# Side-chain replacements in a nanobody against ThiS

Target, the sulfur carrier protein ThiS from Gammaproteobacteria: MARNRTTGRKRAQAAKVGFADPSRDNARMDILLNGEPRSLAPALTVLELLQLEGLADRRVAVEVNAEIVARGRHAEHRLADGDRVEIVHALGGG

Starting nanobody (VHH): QWQLVESGGGLVQAGGSLRLSCTASGFTVSTADTGWYRQTAGNEREWVAFIDDDGFIFYADSVKGRFTISRDNAKNTVYLQMNSLKPEDTAVYYCAAPGSNSDPGKHWGQGTPVTVSS

Structure prediction before any mutation:
């Protein structure tokens, strides 16, 4: 049984704030999705993540940083850089 | 106003069983995502089991096959049946429900401590 203290991260953190850059489609937000690194568009919501993963119509629960995000909040919950996200399928693999 | 009241925690030997109850008032459990979390000393709270608003059930890998979540809609109550308990199941168990559109904060019960001794 391992203690869970292994979320060490190395990030290039020199991003400047307070500018508009509509051409920044290479800027990415890095999360852990089911324990694996995933690079995403910035300010992606939980619902948008599910859509990208082809899971928007599936019976899933989404945990962000150890807390379930209610289904009614998927469209408004924005992911942040460094978030730990788990997508859990309904019992029976669904 | 919304309220969640947990009960059923206590001290139990490894291999034993407990049933936790969570009775809700101010909202209907059958139309909301409702579930159980637990928190051990020195660690962040972790999700355990959940019933979504469509009635689908989800378990954390660490409890699959040992814990069963259910609900009794007539009593507005959610249960967690915990079997084959292990010392690592020792935690404070919390019932939780999402907020509403008018109160978006997540609602938690007071917590019910469970201690599993070897």
């Amino acid at each position: 049984m391992a203690r869970n203290r292994t979320t060490g991260r190395k990030r290039a953190q020199a991003a400047k704030v307070g500018f508009a850059d509509p051409s920044r489609d290479n800027a990415r937000m890095d999360i852990l999705l089911n324990g694996e690194p995933r690079s995403l568009a910035p300010a992606l919501t939980v619902l948008e993540l599910l859509q990208l993963e082809g899971l928007a119509d599936r019976r899933v629960a989404v945990e962000v940083n150890a807390e379930i995000v209610a289904r009614g909040r998927h469209a408004e919950h924005r992911l942040a850089d460094g978030d730990r996200v788990e997508i859990v399928h309904a019992l029976g693999g669904g | 106003q919304w309220q969640l009241v947990e009960s059923g925690g206590g001290l139990v030997q490894a291999g034993g069983s407990l049933r936790l109850s969570c009775t809700a008032s101010g909202f209907t459990v059958s139309t909301a995502d409702t579930g159980w979390y637990r928190q051990t000393a020195g660690n962040e709270r972790e999700w355990v089991a959940f019933i979504d608003d469509d009635g689908f059930i989800f378990y954390a890998d660490s409890v699959k096959g040992r814990f069963t979540i259910s609900r009794d809609n007539a009593k507005n109550t959610v249960y967690l049946q915990m079997n084959s308990l292990k010392p690592e199941d020792t935690a404070v168990y919390y019932c939780a429900a999402p907020g509403s559109n008018s109160d978006p904060g997540k609602h938690w019960g007071q917590g019910t401590p469970v201690t599993v001794s070897s």

The site on ThiS combined a largely hydrophobic strand surface (Val60, Ala61, Val88, His89) with the loop residues Ile68 and Ala70 and a C-terminal tail running from Ala90 and Leu91 to Gly94. Its charged residues included Arg59 and Arg84 in loops, Arg71 and Arg73 in a helix, and the acidic Glu63 and Glu67. The nanobody faced this surface mainly with CDR2, assisted by CDR1, CDR3 and the framework.

All structures and binding outcomes here came from computation, and none was measured. Numbering is sequential along each chain, with no antibody scheme applied. Each candidate was built on the best design so far, called the template.

## 1. D52W and F58S

This pair of CDR2 replacements scored below the starting design. In the template, Asp52 formed a salt bridge with target Arg71, while Phe58 lay across target Arg59, Val60, Ala61, Val88, His89 and Ala90. The candidate had no reliable pose, so its contacts were unknown. Tryptophan removed a charge and serine gave up a broad nonpolar surface, and either could have been responsible.

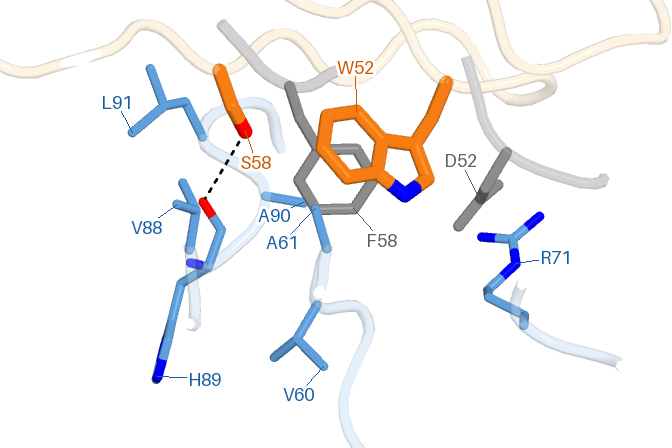
D52W and F58S are shown with old side chains in gray, new ones in orange and target residues, including Ala61, Arg71 and Val88, in blue. Here and below, any dashes link polar atoms that lie close in one sampled model; some don't hold up in repeat predictions, and the text doesn't count them.

## 2. F56Q and F58V

With F56Q and F58V, the nanobody was predicted to bind worse. Its Phe56, also in CDR2, had rested against target Arg59 and Ala90, beside Phe58. No dependable complex emerged once both rings were gone. Valine is hydrophobic but has much less reach than phenylalanine, and glutamine is polar, so lost packing was a plausible cause.

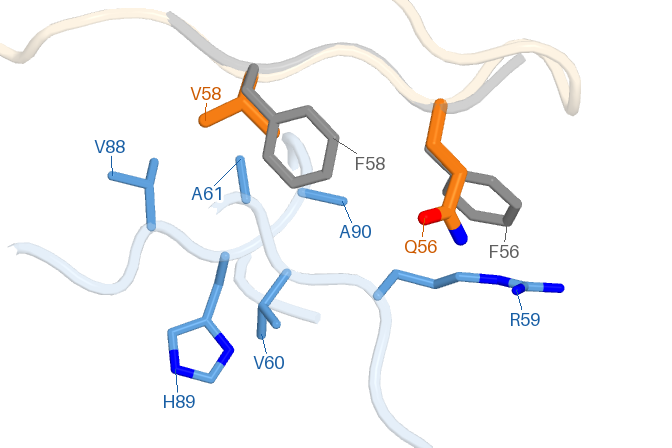
F56Q and F58V are overlaid on the template's pose near target Arg59, Val60, Val88 and Ala90.

## 3. F56Y

F56Y alone ranked about level with the template and was not kept. Tyrosine met target Arg59 and Ala90 just as phenylalanine had. The ring apparently did the work, and the added hydroxyl brought no evident benefit or penalty.

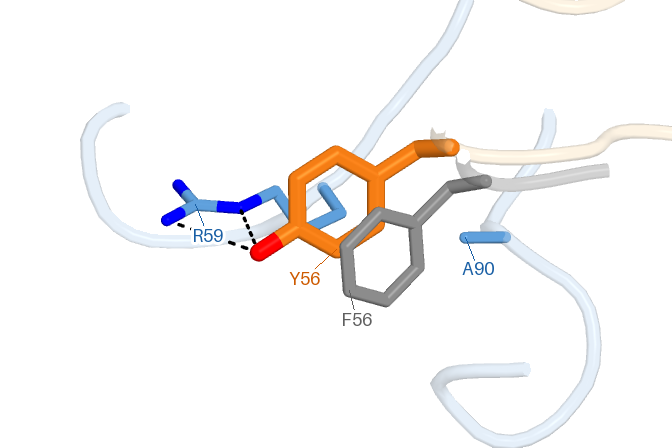
F56Y is shown beside target Arg59 and Ala90.

## 4. D52L and F56Y

The modelled interface deteriorated when D52L accompanied F56Y, and the nanobody could not be placed with confidence. Because F56Y had been neutral alone, suspicion fell on D52L. Leucine is branched much like aspartate but has no charge, so it could not have maintained the salt bridge to target Arg71.

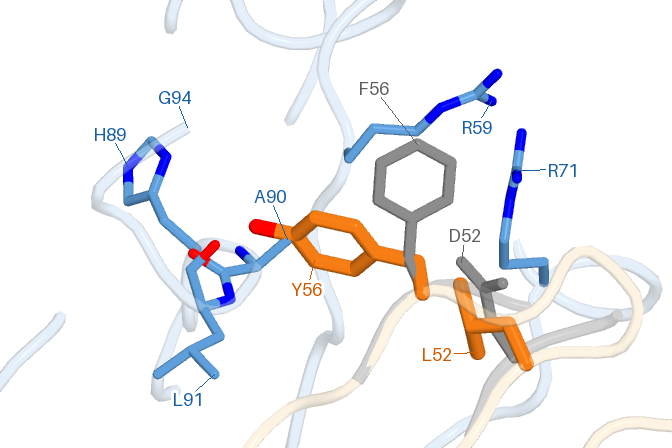
D52L and F56Y are superimposed on the template's pose, with target Arg59, Arg71 and Ala90 among the residues drawn.

## 5. D33E and D52F

The predicted effect of D33E with D52F was negative. Binder Asp33, in CDR1, had touched target Ala70 and hydrogen-bonded to the backbone of Arg71. The new pose was too uncertain to show whether glutamate did the same. D33E preserved a charge, whereas D52F swapped an arginine's acidic partner for a bulky ring. That made D52F the likelier culprit, although the pair did not separate them.

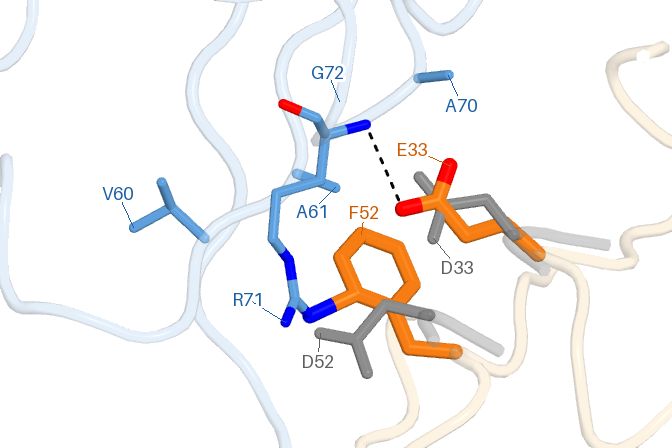
D33E and D52F appear with target Val60, Ala61, Ala70 and Arg71.

## 6. I57D and F58L

The candidate carrying I57D and F58L ranked lower and gave no trustworthy pose. Binder Ile57, in CDR2, had made a main-chain hydrogen bond with target Leu91. Such a bond needs no particular side chain, but aspartate favors extended backbones less than isoleucine does and may have disturbed it. Leucine at 58 may also have been a poor substitute for a flat ring on the target's strands.

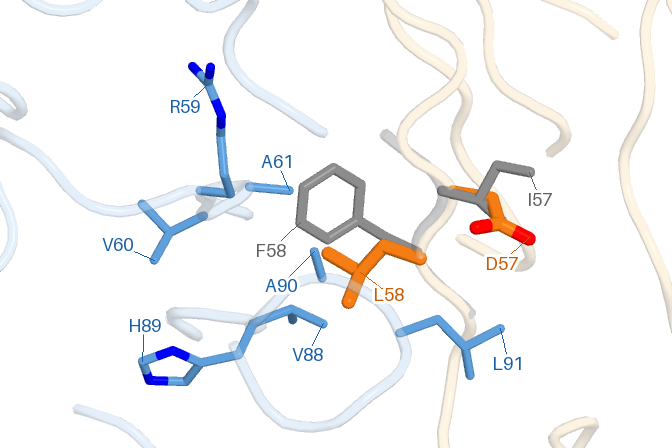
I57D and F58L are laid over the template's pose beside target Val60, Val88, Ala90 and Leu91.

## 7. D52R and D53T

Together, D52R and D53T scored below the template. Both of these CDR2 aspartates had formed salt bridges with target Arg71. The candidate removed both acids and put a positive charge in place of one. Repulsion from the target's arginines was a reasonable inference, though there was no credible pose to check it against.

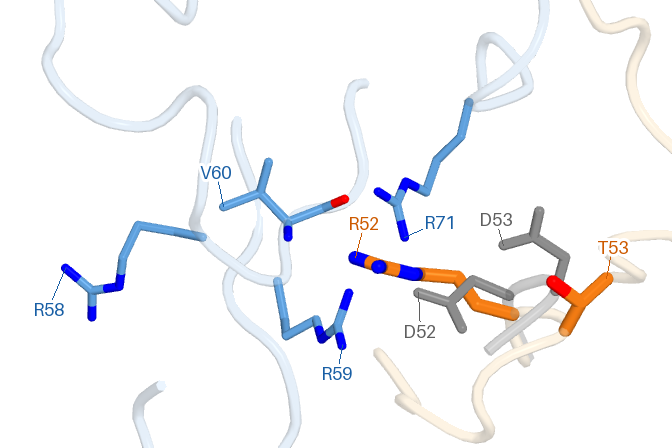
D52R and D53T are placed on the template's pose near target Arg58, Arg59 and Arg71.

## 8. I57W and F58K

Predicted binding worsened with I57W and F58K, and the arrangement of the complex was left uncertain. Lysine put a flexible, charged chain where binder Phe58 had covered hydrophobic residues next to target Arg59, a poor match on both counts. The bulky Trp57 could not be judged separately.

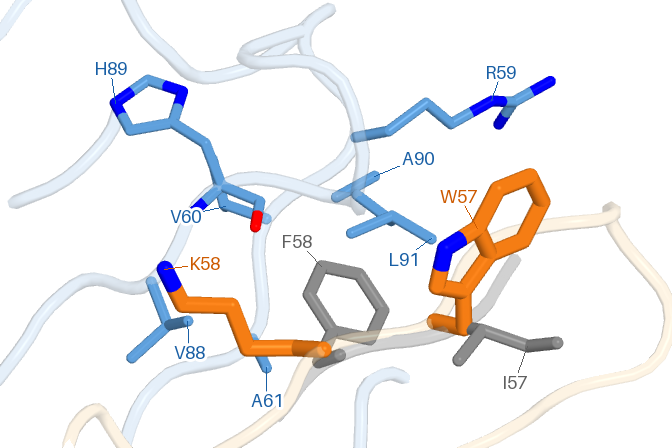
I57W and F58K are overlaid on the template's pose with target Arg59, Ala61, Val88 and Leu91.

## 9. K106A

K106A, in CDR3, left the ranking essentially unchanged. Lysine had made a salt bridge with target Glu67 and a hydrogen bond to the backbone of Ile68, whereas alanine made no lasting contact. Those interactions apparently added little, perhaps because immobilizing and desolvating a lysine offsets much of what it gains. The template kept Lys106.

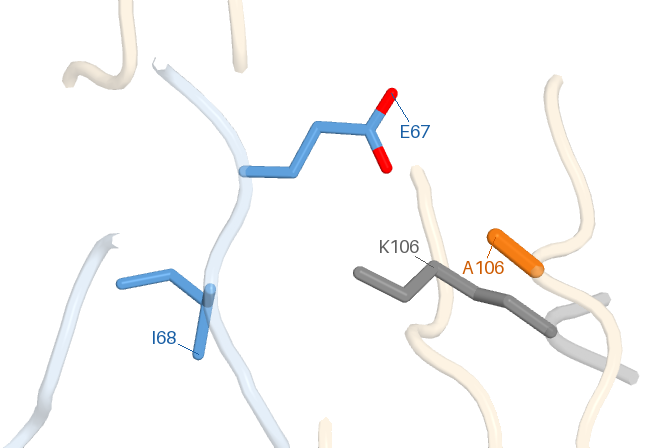
K106A is shown next to target Glu67 and Ile68.

## 10. F56Y and P104Y

Combining F56Y with P104Y had a neutral predicted effect, and neither was adopted. Binder Tyr56 retained the contacts with target Arg59 and Ala90 and also reached Gly93. In CDR3, Pro104 had only grazed target Arg73, and tyrosine merely brushed Glu67 and His77. Position 104 seemed too peripheral for the larger ring to matter.

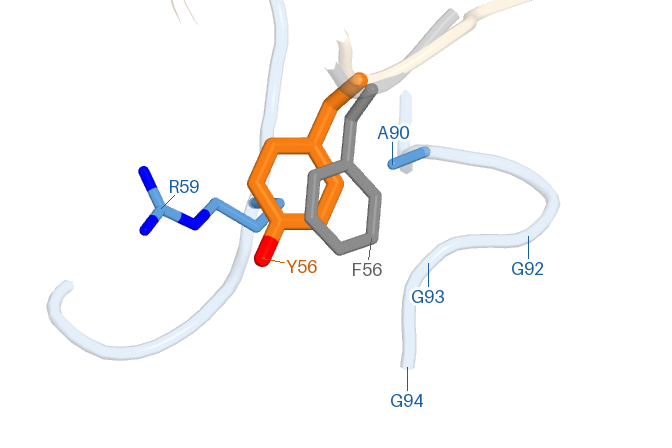
F56Y is drawn with target Arg59, Ala90 and Gly92 to Gly94.

## 11. F50L and D52K

F50L with D52K ranked below the template and yielded no convincing complex. Binder Phe50, in CDR2, had leaned on target Ile68, and leucine at least preserved its hydrophobic character. Lysine at 52 reversed the charge facing target Arg71. That fitted the earlier losses involving position 52, but a contribution from F50L could not be excluded.

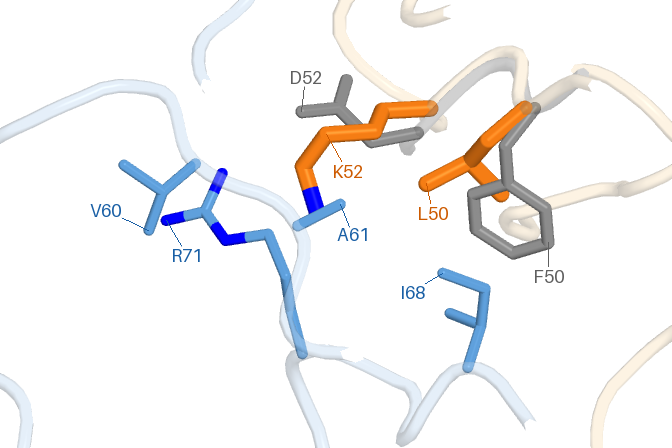
F50L and D52K are superimposed on the template's pose near target Ala61, Ile68 and Arg71.

## 12. P104D

The P104D candidate scored on a par with the template, which stayed in place. Proline's glancing contact with target Arg73 gave way to an equally faint one between aspartate and target Glu67. Even this approach of like charges carried no clear cost, again suggesting a position at the margin of the interface.

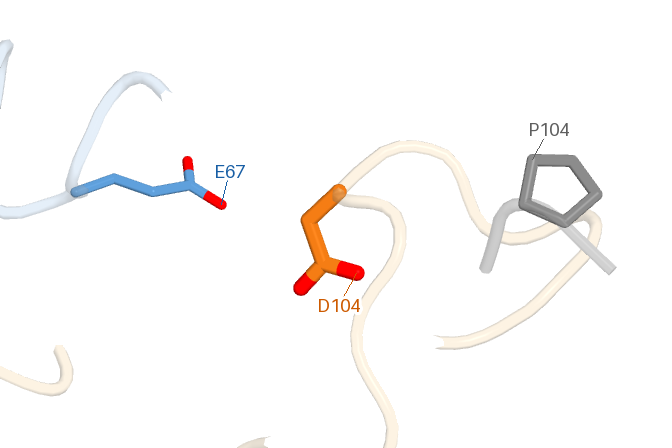
P104D is shown near target Glu67, with the earlier binder laid onto the new pose.

## 13. D53S and I57L

D53S and I57L made no appreciable difference to the ranking and were not carried forward. Serine lost the salt bridge to target Arg71 and found no stable partner, so the acid at binder position 53 looked dispensable. Leu57 kept the main-chain hydrogen bond to target Leu91, as might be expected of a conservative replacement.

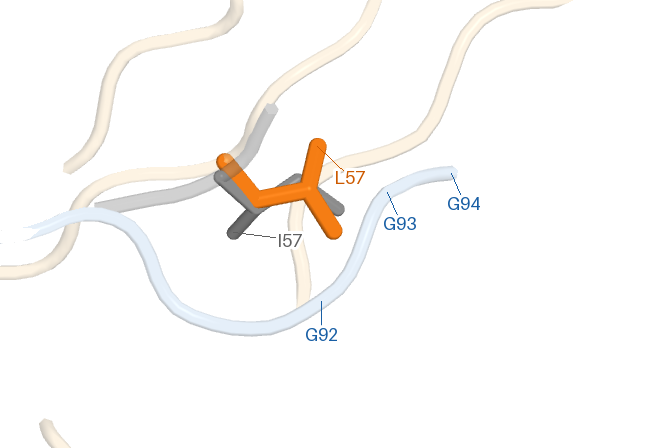
I57L appears alongside target Gly92, Gly93 and Gly94.

## 14. D52E and Y59T

With D52E and Y59T, predicted binding stayed about the same, and so did the template. Binder Glu52 formed a salt bridge with target Arg59 while still lying against Arg71, aspartate's former partner. Unlike the neutral and basic replacements at 52, it came without a drop, suggesting that negative charge mattered more than length. In CDR2, Thr59 gave up most of tyrosine's packing against target Leu91 with no net penalty.

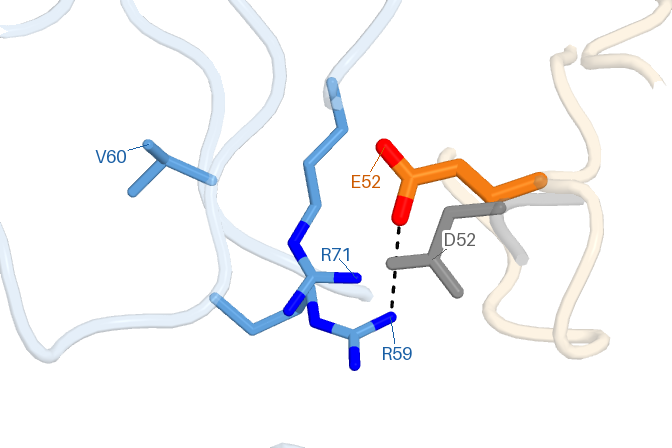
D52E is shown among target Arg59, Val60 and Arg71.

## 15. I57Y and P98E

The modelled interface improved with I57Y and P98E, and this candidate became the template. Binder Tyr57 kept the main-chain hydrogen bond to target Leu91, added another to Gly92, and packed along Leu91, Gly92 and Gly93. Glycines leave their backbone accessible, which can suit a flat ring.

In CDR3, Glu98 preserved proline's contact with target Ala70 and added a salt bridge to Arg73. Each replacement offered a plausible gain, so neither could take the credit alone.

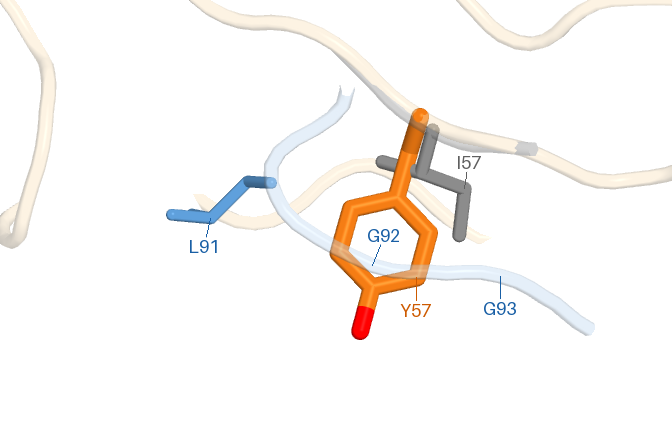
I57Y is drawn against target Leu91, Gly92 and Gly93.

## 16. F56D and E98L

F56D with E98L scored far below the new template, and no pose was reliable. Binder Phe56 had been packing against target Arg59, Ala90 and Gly93. Aspartate might seem a good partner for that arginine, but it could hardly cover the same surface. Leu98, meanwhile, could not form the salt bridge to target Arg73. Either loss, or both, could have caused the large drop.

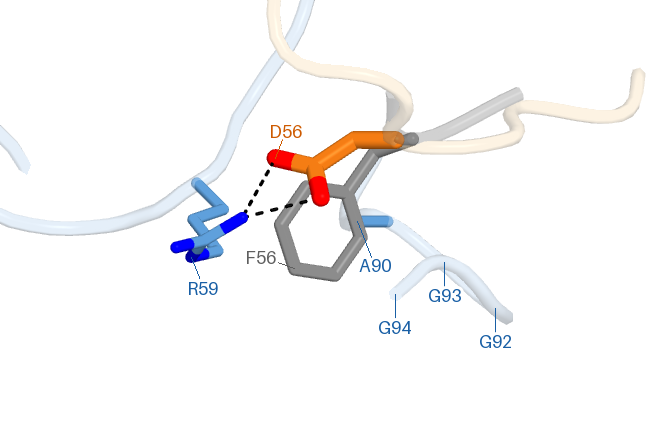
F56D is shown with target Arg59, Ala90 and Gly92 to Gly94.

## 17. F50M

F50M ranked far higher and was carried into the template. Phenylalanine had contacted target Ala61 and Ile68, while methionine touched Ile68 alone. Elsewhere, framework Trp47 regained a contact with target Glu63 seen in the starting design, and binder Asp33 lost its contacts with target Ala70 and the Arg71 backbone.

The gain belonged to this single replacement, but the contacts did not explain its size. Possibly the slender, flexible methionine let neighboring residues settle better.

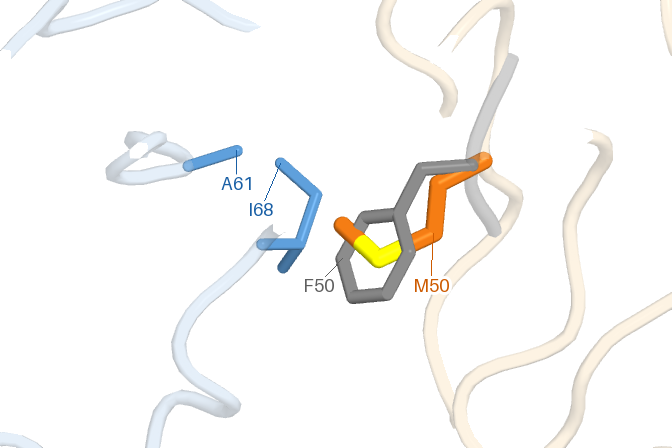
F50M appears beside target Ala61 and Ile68.

## 18. D33E and D53I

Adding D33E and D53I gave a candidate predicted to bind better, and both were kept. Binder Glu33 restored the packing on target Ala70 and the hydrogen bond to the Arg71 backbone, where Asp33 now scarcely reached. Ile53 gave up the salt bridge to target Arg71 and had no persistent contact. Binder Asp54 also lost its bridge to that arginine, and Met50 lost contact with target Ile68.

Glutamate's extra length was a plausible explanation, though it was never tested alone. The result also supported blaming D52F in candidate 5.

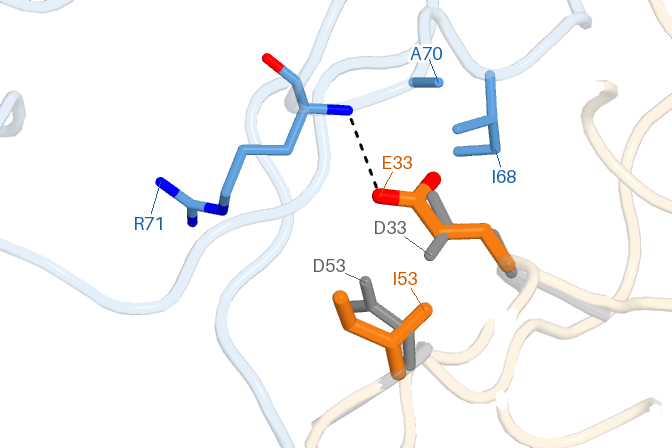
D33E and D53I are shown with target Ile68, Ala70 and Arg71.

## The resulting design and what the predictions favored

Candidate 18 was the best overall and ranked far above the start, carrying D33E, F50M, D53I, I57Y and P98E. Its interface was predicted with confidence.

Final nanobody: QWQLVESGGGLVQAGGSLRLSCTASGFTVSTAETGWYRQTAGNEREWVAMIDIDGFYFYADSVKGRFTISRDNAKNTVYLQMNSLKPEDTAVYYCAAEGSNSDPGKHWGQGTPVTVSS

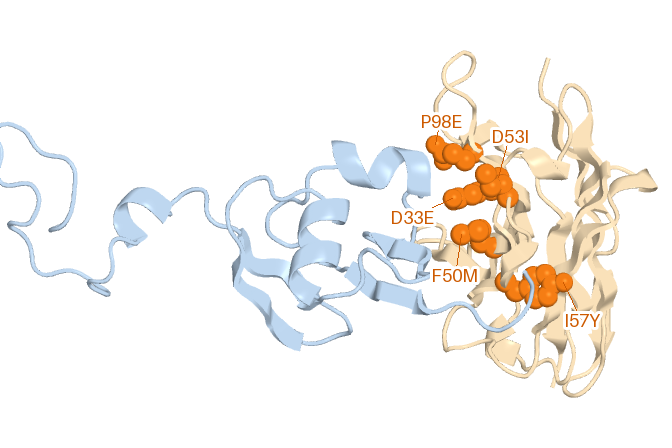
The whole final complex is shown with ThiS in pale blue, the nanobody in pale orange and the side chains that differ from the start as orange spheres.

The predictions favored an aromatic CDR2 along the target's strands and tail. Binder Phe58 covered the patch around target Val60 and Val88, position 56 accepted phenylalanine or tyrosine, and Tyr57 lay along the tail, sharing with Gly55 the job of hydrogen-bonding to its backbone. Framework Tyr37, Glu44 and Trp47, never varied, met target Glu67, Arg84 and Ile68, respectively.

They also favored an acid at binder position 52, which in the final model joined Asp54 in pairing with target Arg59. Methionine was strongly preferred to phenylalanine at 50. Glutamates at 33 and 98, both against target Ala70, each belonged to an improving pair, although the bridge from Glu98 to target Arg73 did not persist in the final model. Binder positions 53, 59, 104 and 106 appeared more tolerant.

The changes to avoid, on these predictions, were a neutral or basic residue at binder position 52 and a non-aromatic one at 56 or 58. Each was tested only alongside another replacement, but every candidate containing one ranked lower.